# Editing a minibinder against a Coriobacteriia ATP-binding cassette domain-containing protein

Target sequence: MENPAFLPSRSGKENLELLASINNRIGSEQIEQVIAMVGLDPHDRRPFKKYSLGMKQRLGIAAAIMESPDIVLLDEPTNALDSSGVTMVKRVVAAQRARGATVVLTCHDREILYELADEVYAMAEGRIQSHMILKGAIKDANHA

Starting binder: MSEEEKALVKRFVELAKSKDGDKEDIRKLVREIIRFYAENGESVKDLLRFLRAFGRLLNLFRRS

The predicted pose of the binder on its target:
């Protein structure tokens, strides 16, 4: 996943507060809740540059969902995550679906993709190779 | 810009400004955008960039 423009010298919470200030729709309490939801400590004062790759990935997911958008975009959300992180991604996607959001994600792991998606587009070299509908509602793209 | 692409952009703006659009209309438009990008050999990065812009406009025009 490409990182949002996170500031390396600021904590995860400070970064999310800065991003949230653009729309001014959520406060510190909601930000702490989403940080906890992705398996991070909302009171961790370490700068982002000291986060492990998995912690950086989790913060990116928190940023993507924190304002409850109608469209949620997740680019390789399980990359750099262990089994507990994959479980968290599944729960996050389920929660976004439950509130009626459209979730679009890319995922190179076919088993995980089929667990998450209602529809799958297989793509290679910028082209769709196949399209499969598992349930109606969510579209997904996968690189090979 | 093709006429099909212009039509998609117009529908995108109209849906973003509408208070009557529902979550199913958003899903349908997202599917059409994905299909358009796929059928025209566009990159996934460009698709995600376009969808991110659409999501931002939707947030700007709509009140929850």
């Amino acid at each position: 996943m490409e990182n949002p423009a996170f500031l390396p010298s600021r904590s995860g919470k400070e970064n999310l507060e800065l991003l949230a200030s653009i729309n001014n729709r959520i406060g510190s309490e909601q930000i702490e809740q989403v940080i906890a939801m992705v398996g991070l400590d909302p009171h961790d004062r370490r700068p982002f540059k000291k986060y492990s790759l998995g912690m950086k990935q989790r913060l990116g997911i928190a940023a993507a969902i924190m304002e409850s958008p109608d469209i949620v975009l997740l680019d390789e959300p399980t990359n750099a995550l262990d089994s507990s992180g994959v479980t968290m991604v599944k729960r996050v996607v389920a929660a976004q679906r439950a509130r009626g959001a459209t979730v679009v994600l890319t995922c190179h792991d076919r088993e995980i993709l089929y667990e998450l998606a209602d529809e799958v587009y297989a793509m290679a070299e910028g082209r769709i190779q196949s399209h499969m509908i598992l349930k109606g509602a969510i579209k997904d793209a996968n690189h090979a | 810009m093709s006429e099909e692409e212009k039509a998609l952009v117009k529908r995108f703006v109209e849906l973003a400004k509408s208070k009557d659009g529902d979550k199913e209309d958003i899903r349908k438009l997202v599917r059409e955008i994905i299909r358009f990008y796929a059928e025209n050999g566009e990159s996934v990065k460009d698709l995600l960039r376009f969808l991110r812009a659409f999501g931002r406009l939707l947030n700007l025009f709509r009140r929850s």

Nothing here is measured in a lab: every structure and every effect is a computed prediction.

## 1. N59Q

Is N59Q tolerated without loss of affinity?

Prediction: Yes, affinity is about unchanged. In binder helix 3, N59 hydrogen-bonds to target R25 through a backbone contact. The longer glutamine only grazes target N23, R25 and E67, so that bond seems dispensable. The starting binder remains the parent sequence.

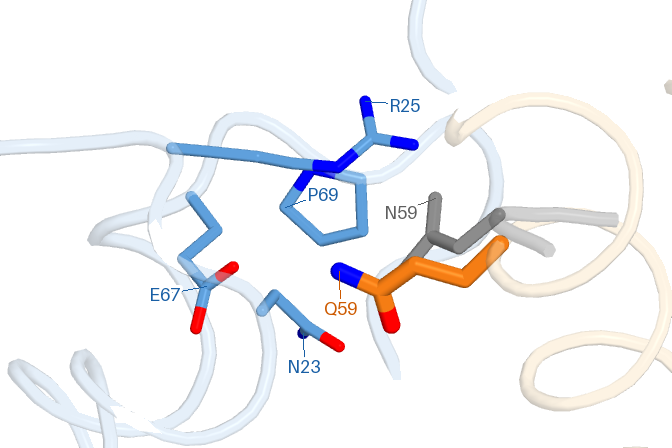
N59Q near target N23, R25 and E67, with the old side chain gray, the new one orange and target residues blue. Dashes in these pictures mark polar contacts in a single prediction; the text follows the consensus of the predictions, so the two can differ.

## 2. K23Y, R31D, R35N

Is binding better after K23Y, R31D and R35N, or not?

Prediction: Not. It is far worse, with no reliable pose. In binder helix 2, K23 and R31 originally form salt bridges with target D70 and E119; R35 has no steady partner. Removing these positive charges and putting an acid near E119 plausibly hurts, though no edit is isolated.

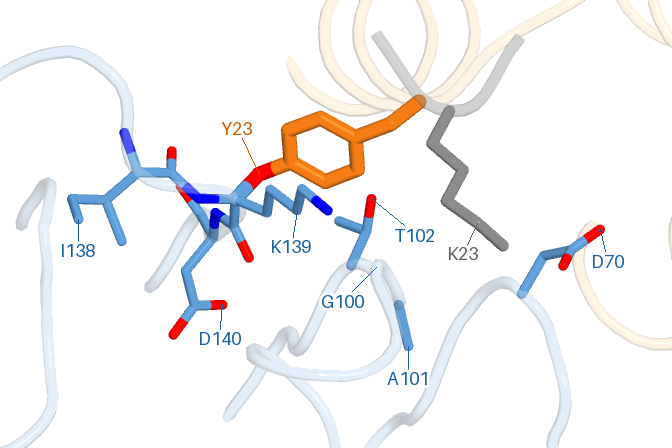
K23Y near target D70, G100 and A101.

## 3. F54P

Would the F54P candidate bind more weakly than the parent sequence, or more strongly?

Prediction: Much more weakly, with no dependable placement. Binder F54 rests against target I71. Proline removes that ring and cannot donate a backbone hydrogen bond, probably disrupting helix 3.

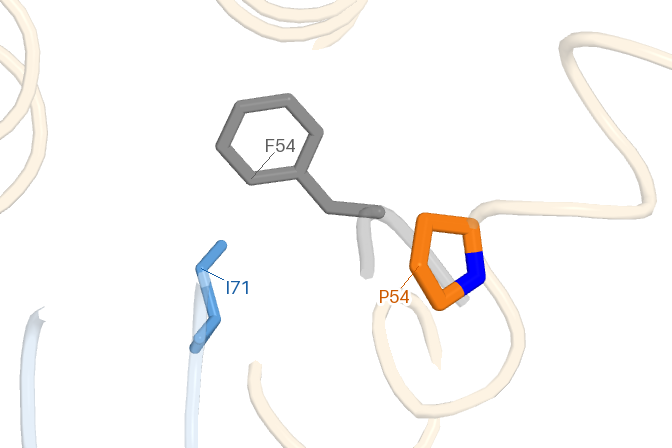
F54P beside target I71, with the candidate laid onto the earlier pose.

## 4. G55R

Does G55R leave binding better or worse?

Prediction: Better. Binder G55, in helix 3, hardly reaches target I71, whereas arginine lies against both I71 and L73. Its long hydrocarbon stem likely covers greasy surface that glycine leaves open, and arginine also suits a helix better. This candidate becomes the parent sequence.

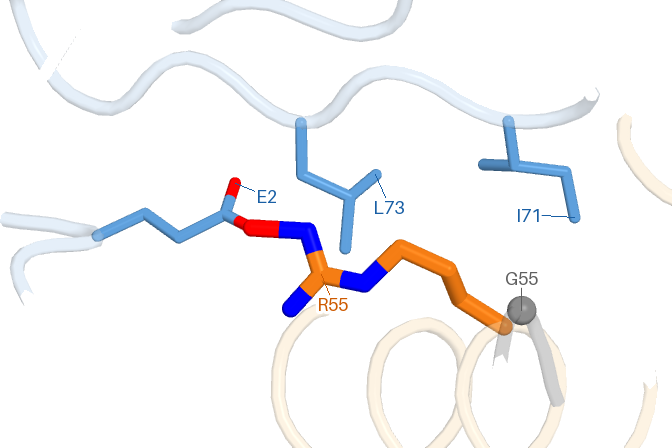
G55R with target E2, I71 and L73.

## 5. R27D, L51A

Does binding survive R27D and L51A intact?

Prediction: No, it weakens sharply, and the pose becomes uncertain. Binder R27 hydrogen-bonds to the backbone of target G100, while binder L51 sits against target L73 and V104. Aspartate cannot donate that bond and alanine is probably too short, so either could be responsible.

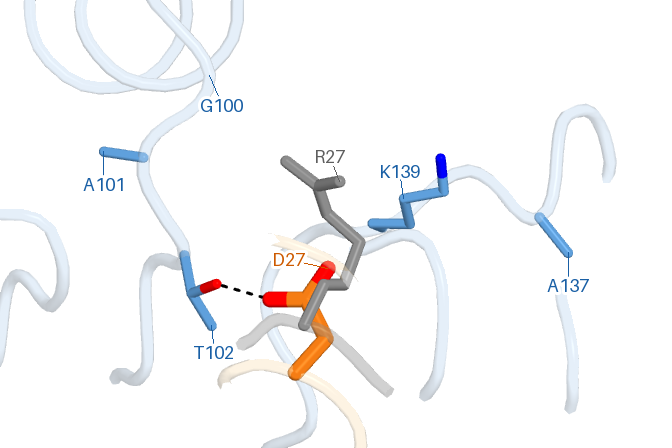
R27D near target G100, A101 and T102.

## 6. I26M, L51I

Before ordering I26M with L51I, do they hurt binding?

Prediction: Yes, binding suffers. At binder position 26, in helix 2, methionine keeps target I71 but loses D70. At 51, isoleucine keeps target V104 but loses L73. The pose shifts, bringing binder L48 against target L73 and T106. Shape apparently matters even among hydrophobic residues.

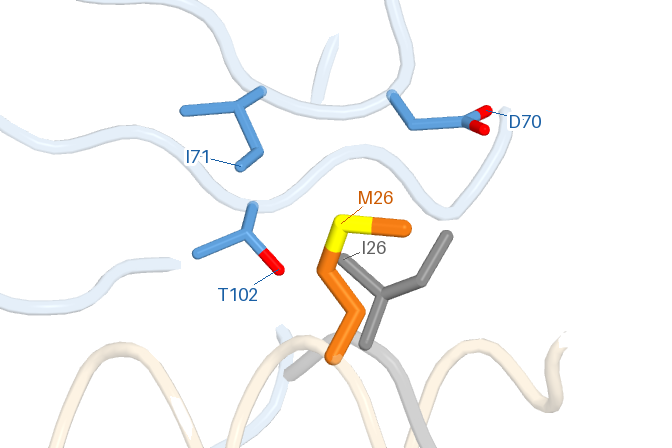
I26M with target D70, I71 and T102.

## 7. I34L, G41M

Are I34L and G41M tolerated without loss of affinity?

Prediction: Yes, affinity holds roughly steady. Binder position 34 trades target Y121 for M132, one hydrophobic partner for another. In the binder's loop, position 41 loses its backbone hydrogen bond with target R127, and binder R62 loses its salt bridge to target D70. These losses seem affordable or offset. The parent sequence stays.

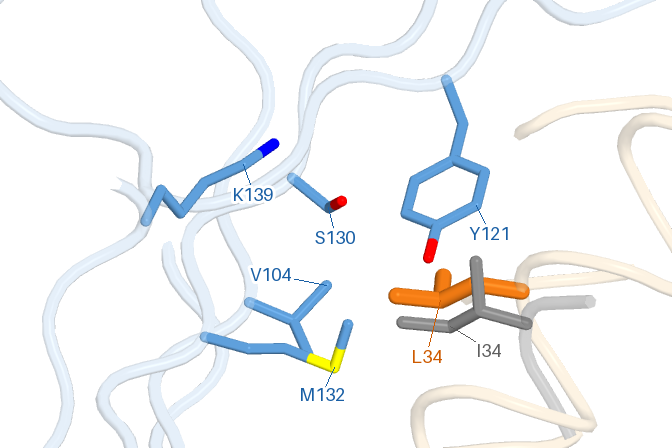
I34L among target V104, Y121 and M132.

## 8. F54I, R55K

Is binding better after F54I and R55K, or not?

Prediction: Not better; it is about the same. Binder I54 has less contact with target I71 than phenylalanine does. Binder K55 gives up target L73 but lies against P69 and I71 and hydrogen-bonds to the I71 backbone, perhaps compensating. Neither edit is kept.

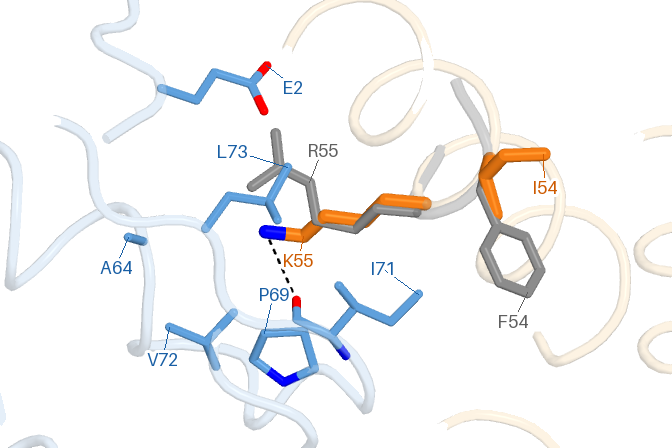
R55K and F54I near target P69, I71 and L73.

## 9. G41A, E42A

Would the G41A, E42A candidate bind more weakly or more strongly?

Prediction: More weakly. Binder position 41 exchanges its backbone hydrogen bond with target R127 for simple packing. Position 42, previously just brushing the target, gains a backbone hydrogen bond with target G126. That trade does not obviously explain the decline; the loop may prefer glycine's flexibility.

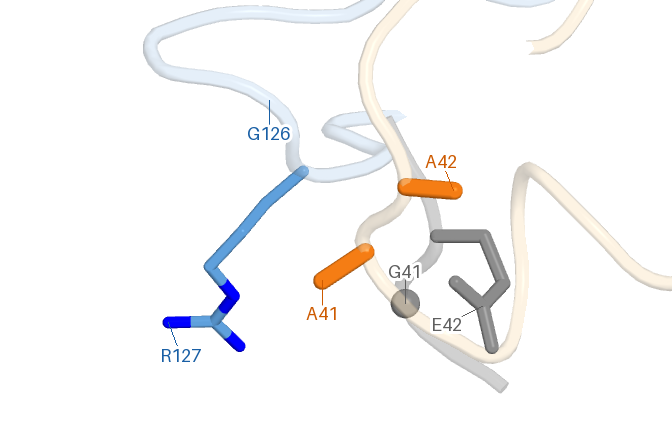
E42A and G41A beside target G126 and R127.

## 10. L48M

Does L48M leave binding better or worse?

Prediction: Better. In binder helix 3, leucine grazes target L73 and T106, while methionine grazes L73 and V104. A flexible side chain may settle more comfortably here, but such light contacts do not explain the gain. L48M joins the parent sequence.

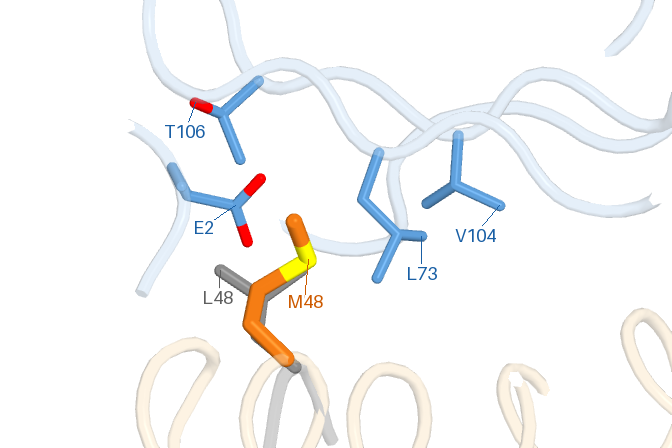
L48M near target L73, V104 and T106.

## 11. D25A, K45E, F54P

Does binding survive D25A, K45E and F54P intact?

Prediction: No, it falls steeply, leaving no trustworthy pose. Binder D25 and K45 have no steady target partners, while F54 contacts target I71. F54P alone is similarly damaging in candidate 3, so proline is probably explanation enough.

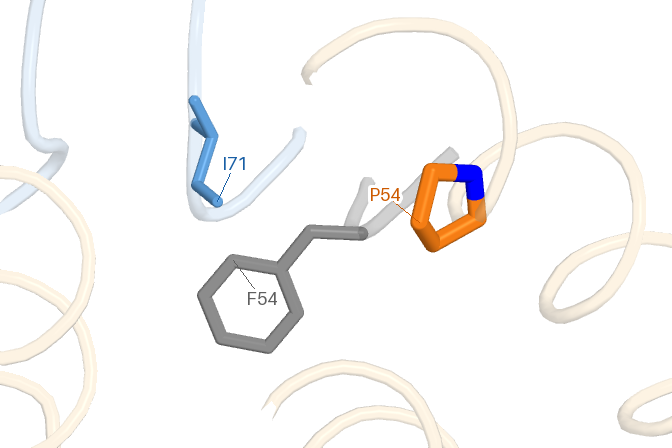
F54P next to target I71.

## 12. A38D, R52F, S64V

Do A38D, R52F and S64V hurt binding?

Prediction: Yes, severely, and no convincing pose emerges. Binder A38 nestles against target M123 and I128, an unwelcoming place for a charge. Binder R52 contacts target L73 and forms a salt bridge with E2 that phenylalanine cannot make. Terminal S64 has no steady partner, making the other two edits likelier causes.

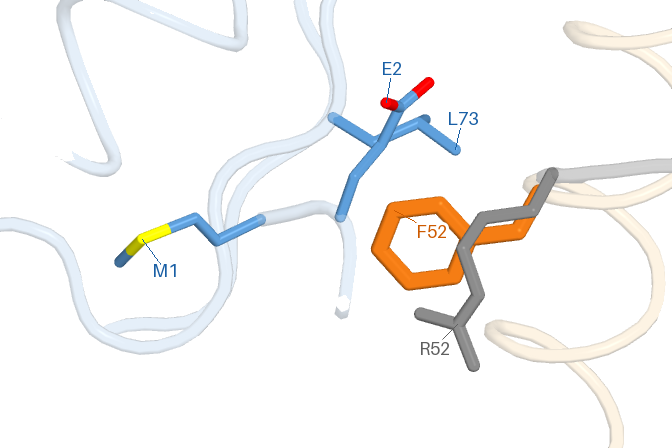
R52F near target M1, E2 and L73.

## 13. R31P, E42Y, L51M

Are R31P, E42Y and L51M tolerated without loss of affinity?

Prediction: No, affinity drops. Binder position 31 loses its salt bridge with target E119, and proline may strain helix 2. Position 51 keeps target L73 but swaps V104 for I71. Tyrosine at 42, like glutamate, only skims target M123 and G126. The first two changes look costlier, but cannot be separated.

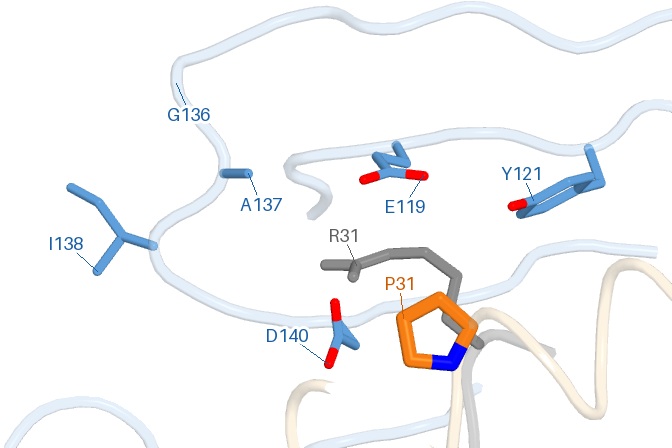
R31P near target E119 and Y121.

## 14. G41L, F54Q

Is binding better after G41L and F54Q, or not?

Prediction: Not. It is worse. Binder position 41 loses its faint touch on target R127. Polar Q54 leaves target I71, which binder F12 now contacts. Since methionine at 41 is tolerated in candidate 7, losing the hydrophobic side chain at 54 seems the likelier cause.

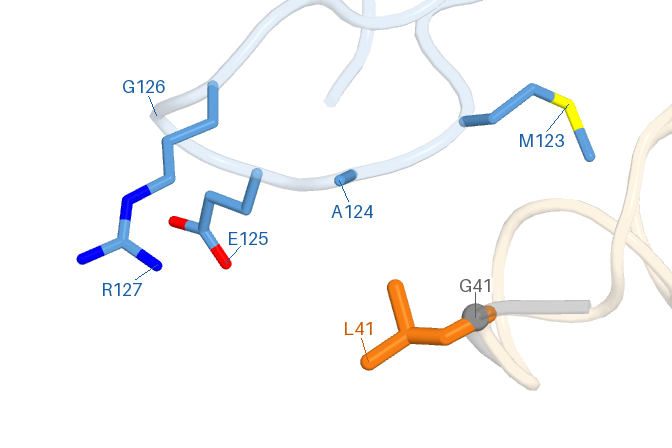
G41L near target M123, G126 and R127.

## 15. G21I, E42L

Would the G21I, E42L candidate bind more weakly or more strongly?

Prediction: More strongly. Both positions lie in binder loops. Position 21 has no steady target contact before or after, and position 42 moves from brushing target M123 and G126 to brushing M123 and A124. The contacts leave the gain unexplained. Both edits enter the parent sequence.

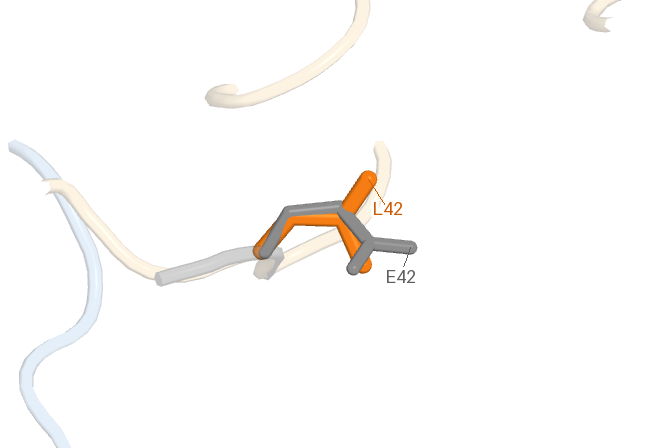
E42L, with the old binder laid onto the new pose and no target residue close enough to draw.

## 16. V9Y, I33V, N59Q

Do V9Y, I33V and N59Q leave binding better or worse?

Prediction: Better. Binder positions 9 and 33, in helices 1 and 2, have no steady target contact either way. Q59 gains a backbone hydrogen bond with target R25, which N59 lacks in this parent sequence. Yet N59Q alone is neutral in candidate 1, so the gain may depend on context or on the binder's own packing. All three edits are kept.

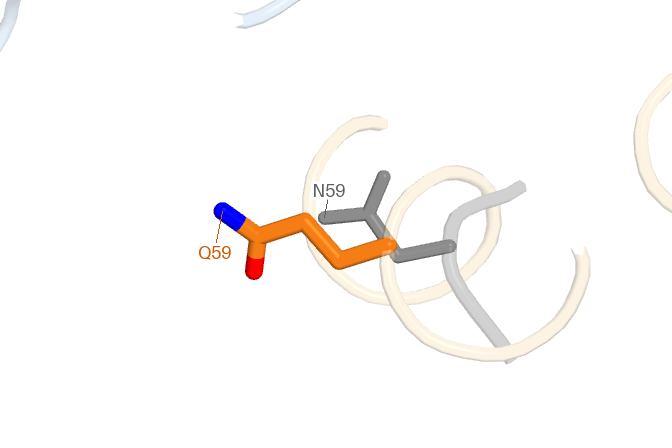
N59Q, with no target residue close enough to draw.

## What this target wants from a binder

Candidate 16 is the best overall, carrying V9Y, G21I, I33V, E42L, L48M, G55R and N59Q. Its modelled interface is confident, and its predicted binding is far better than the starting binder's.

Final binder: MSEEEKALYKRFVELAKSKDIDKEDIRKLVREVIRFYAENGLSVKDLMRFLRAFRRLLQLFRRS

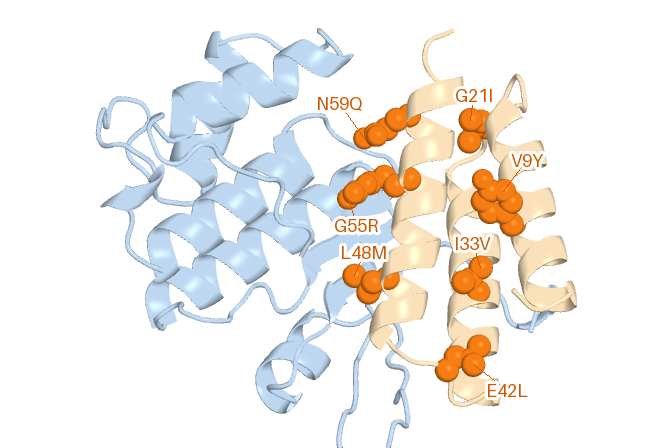
The final complex, with the target pale blue, the binder pale orange and side chains that differ from the start as orange spheres.

The predictions favor hydrophobic side chains from helices 2 and 3 covering the target's strands. Binder I26, V30 and L58 meet target I71, M48 and L51 meet L73, and I34 reaches V104, Y121 and M132. Small A38 and V44 meet target M123. Leucine looks preferable at 51, although its replacements all come with other edits. Position 54 seems best kept hydrophobic, and 55 long and basic.

Around this patch, the predictions favor positive side chains. Binder R31, R55 and R62 pair with target E119, E2 and D70, R52 lies against E2 and L73, and K23 and R27 hydrogen-bond to the target backbone at R99 and G100.

They argue against proline in the contacting helices, most clearly at 54. Less certainly, since the edits come in groups, they also disfavor acids at 27, 31 or 38, and removing the basic residues at the rim.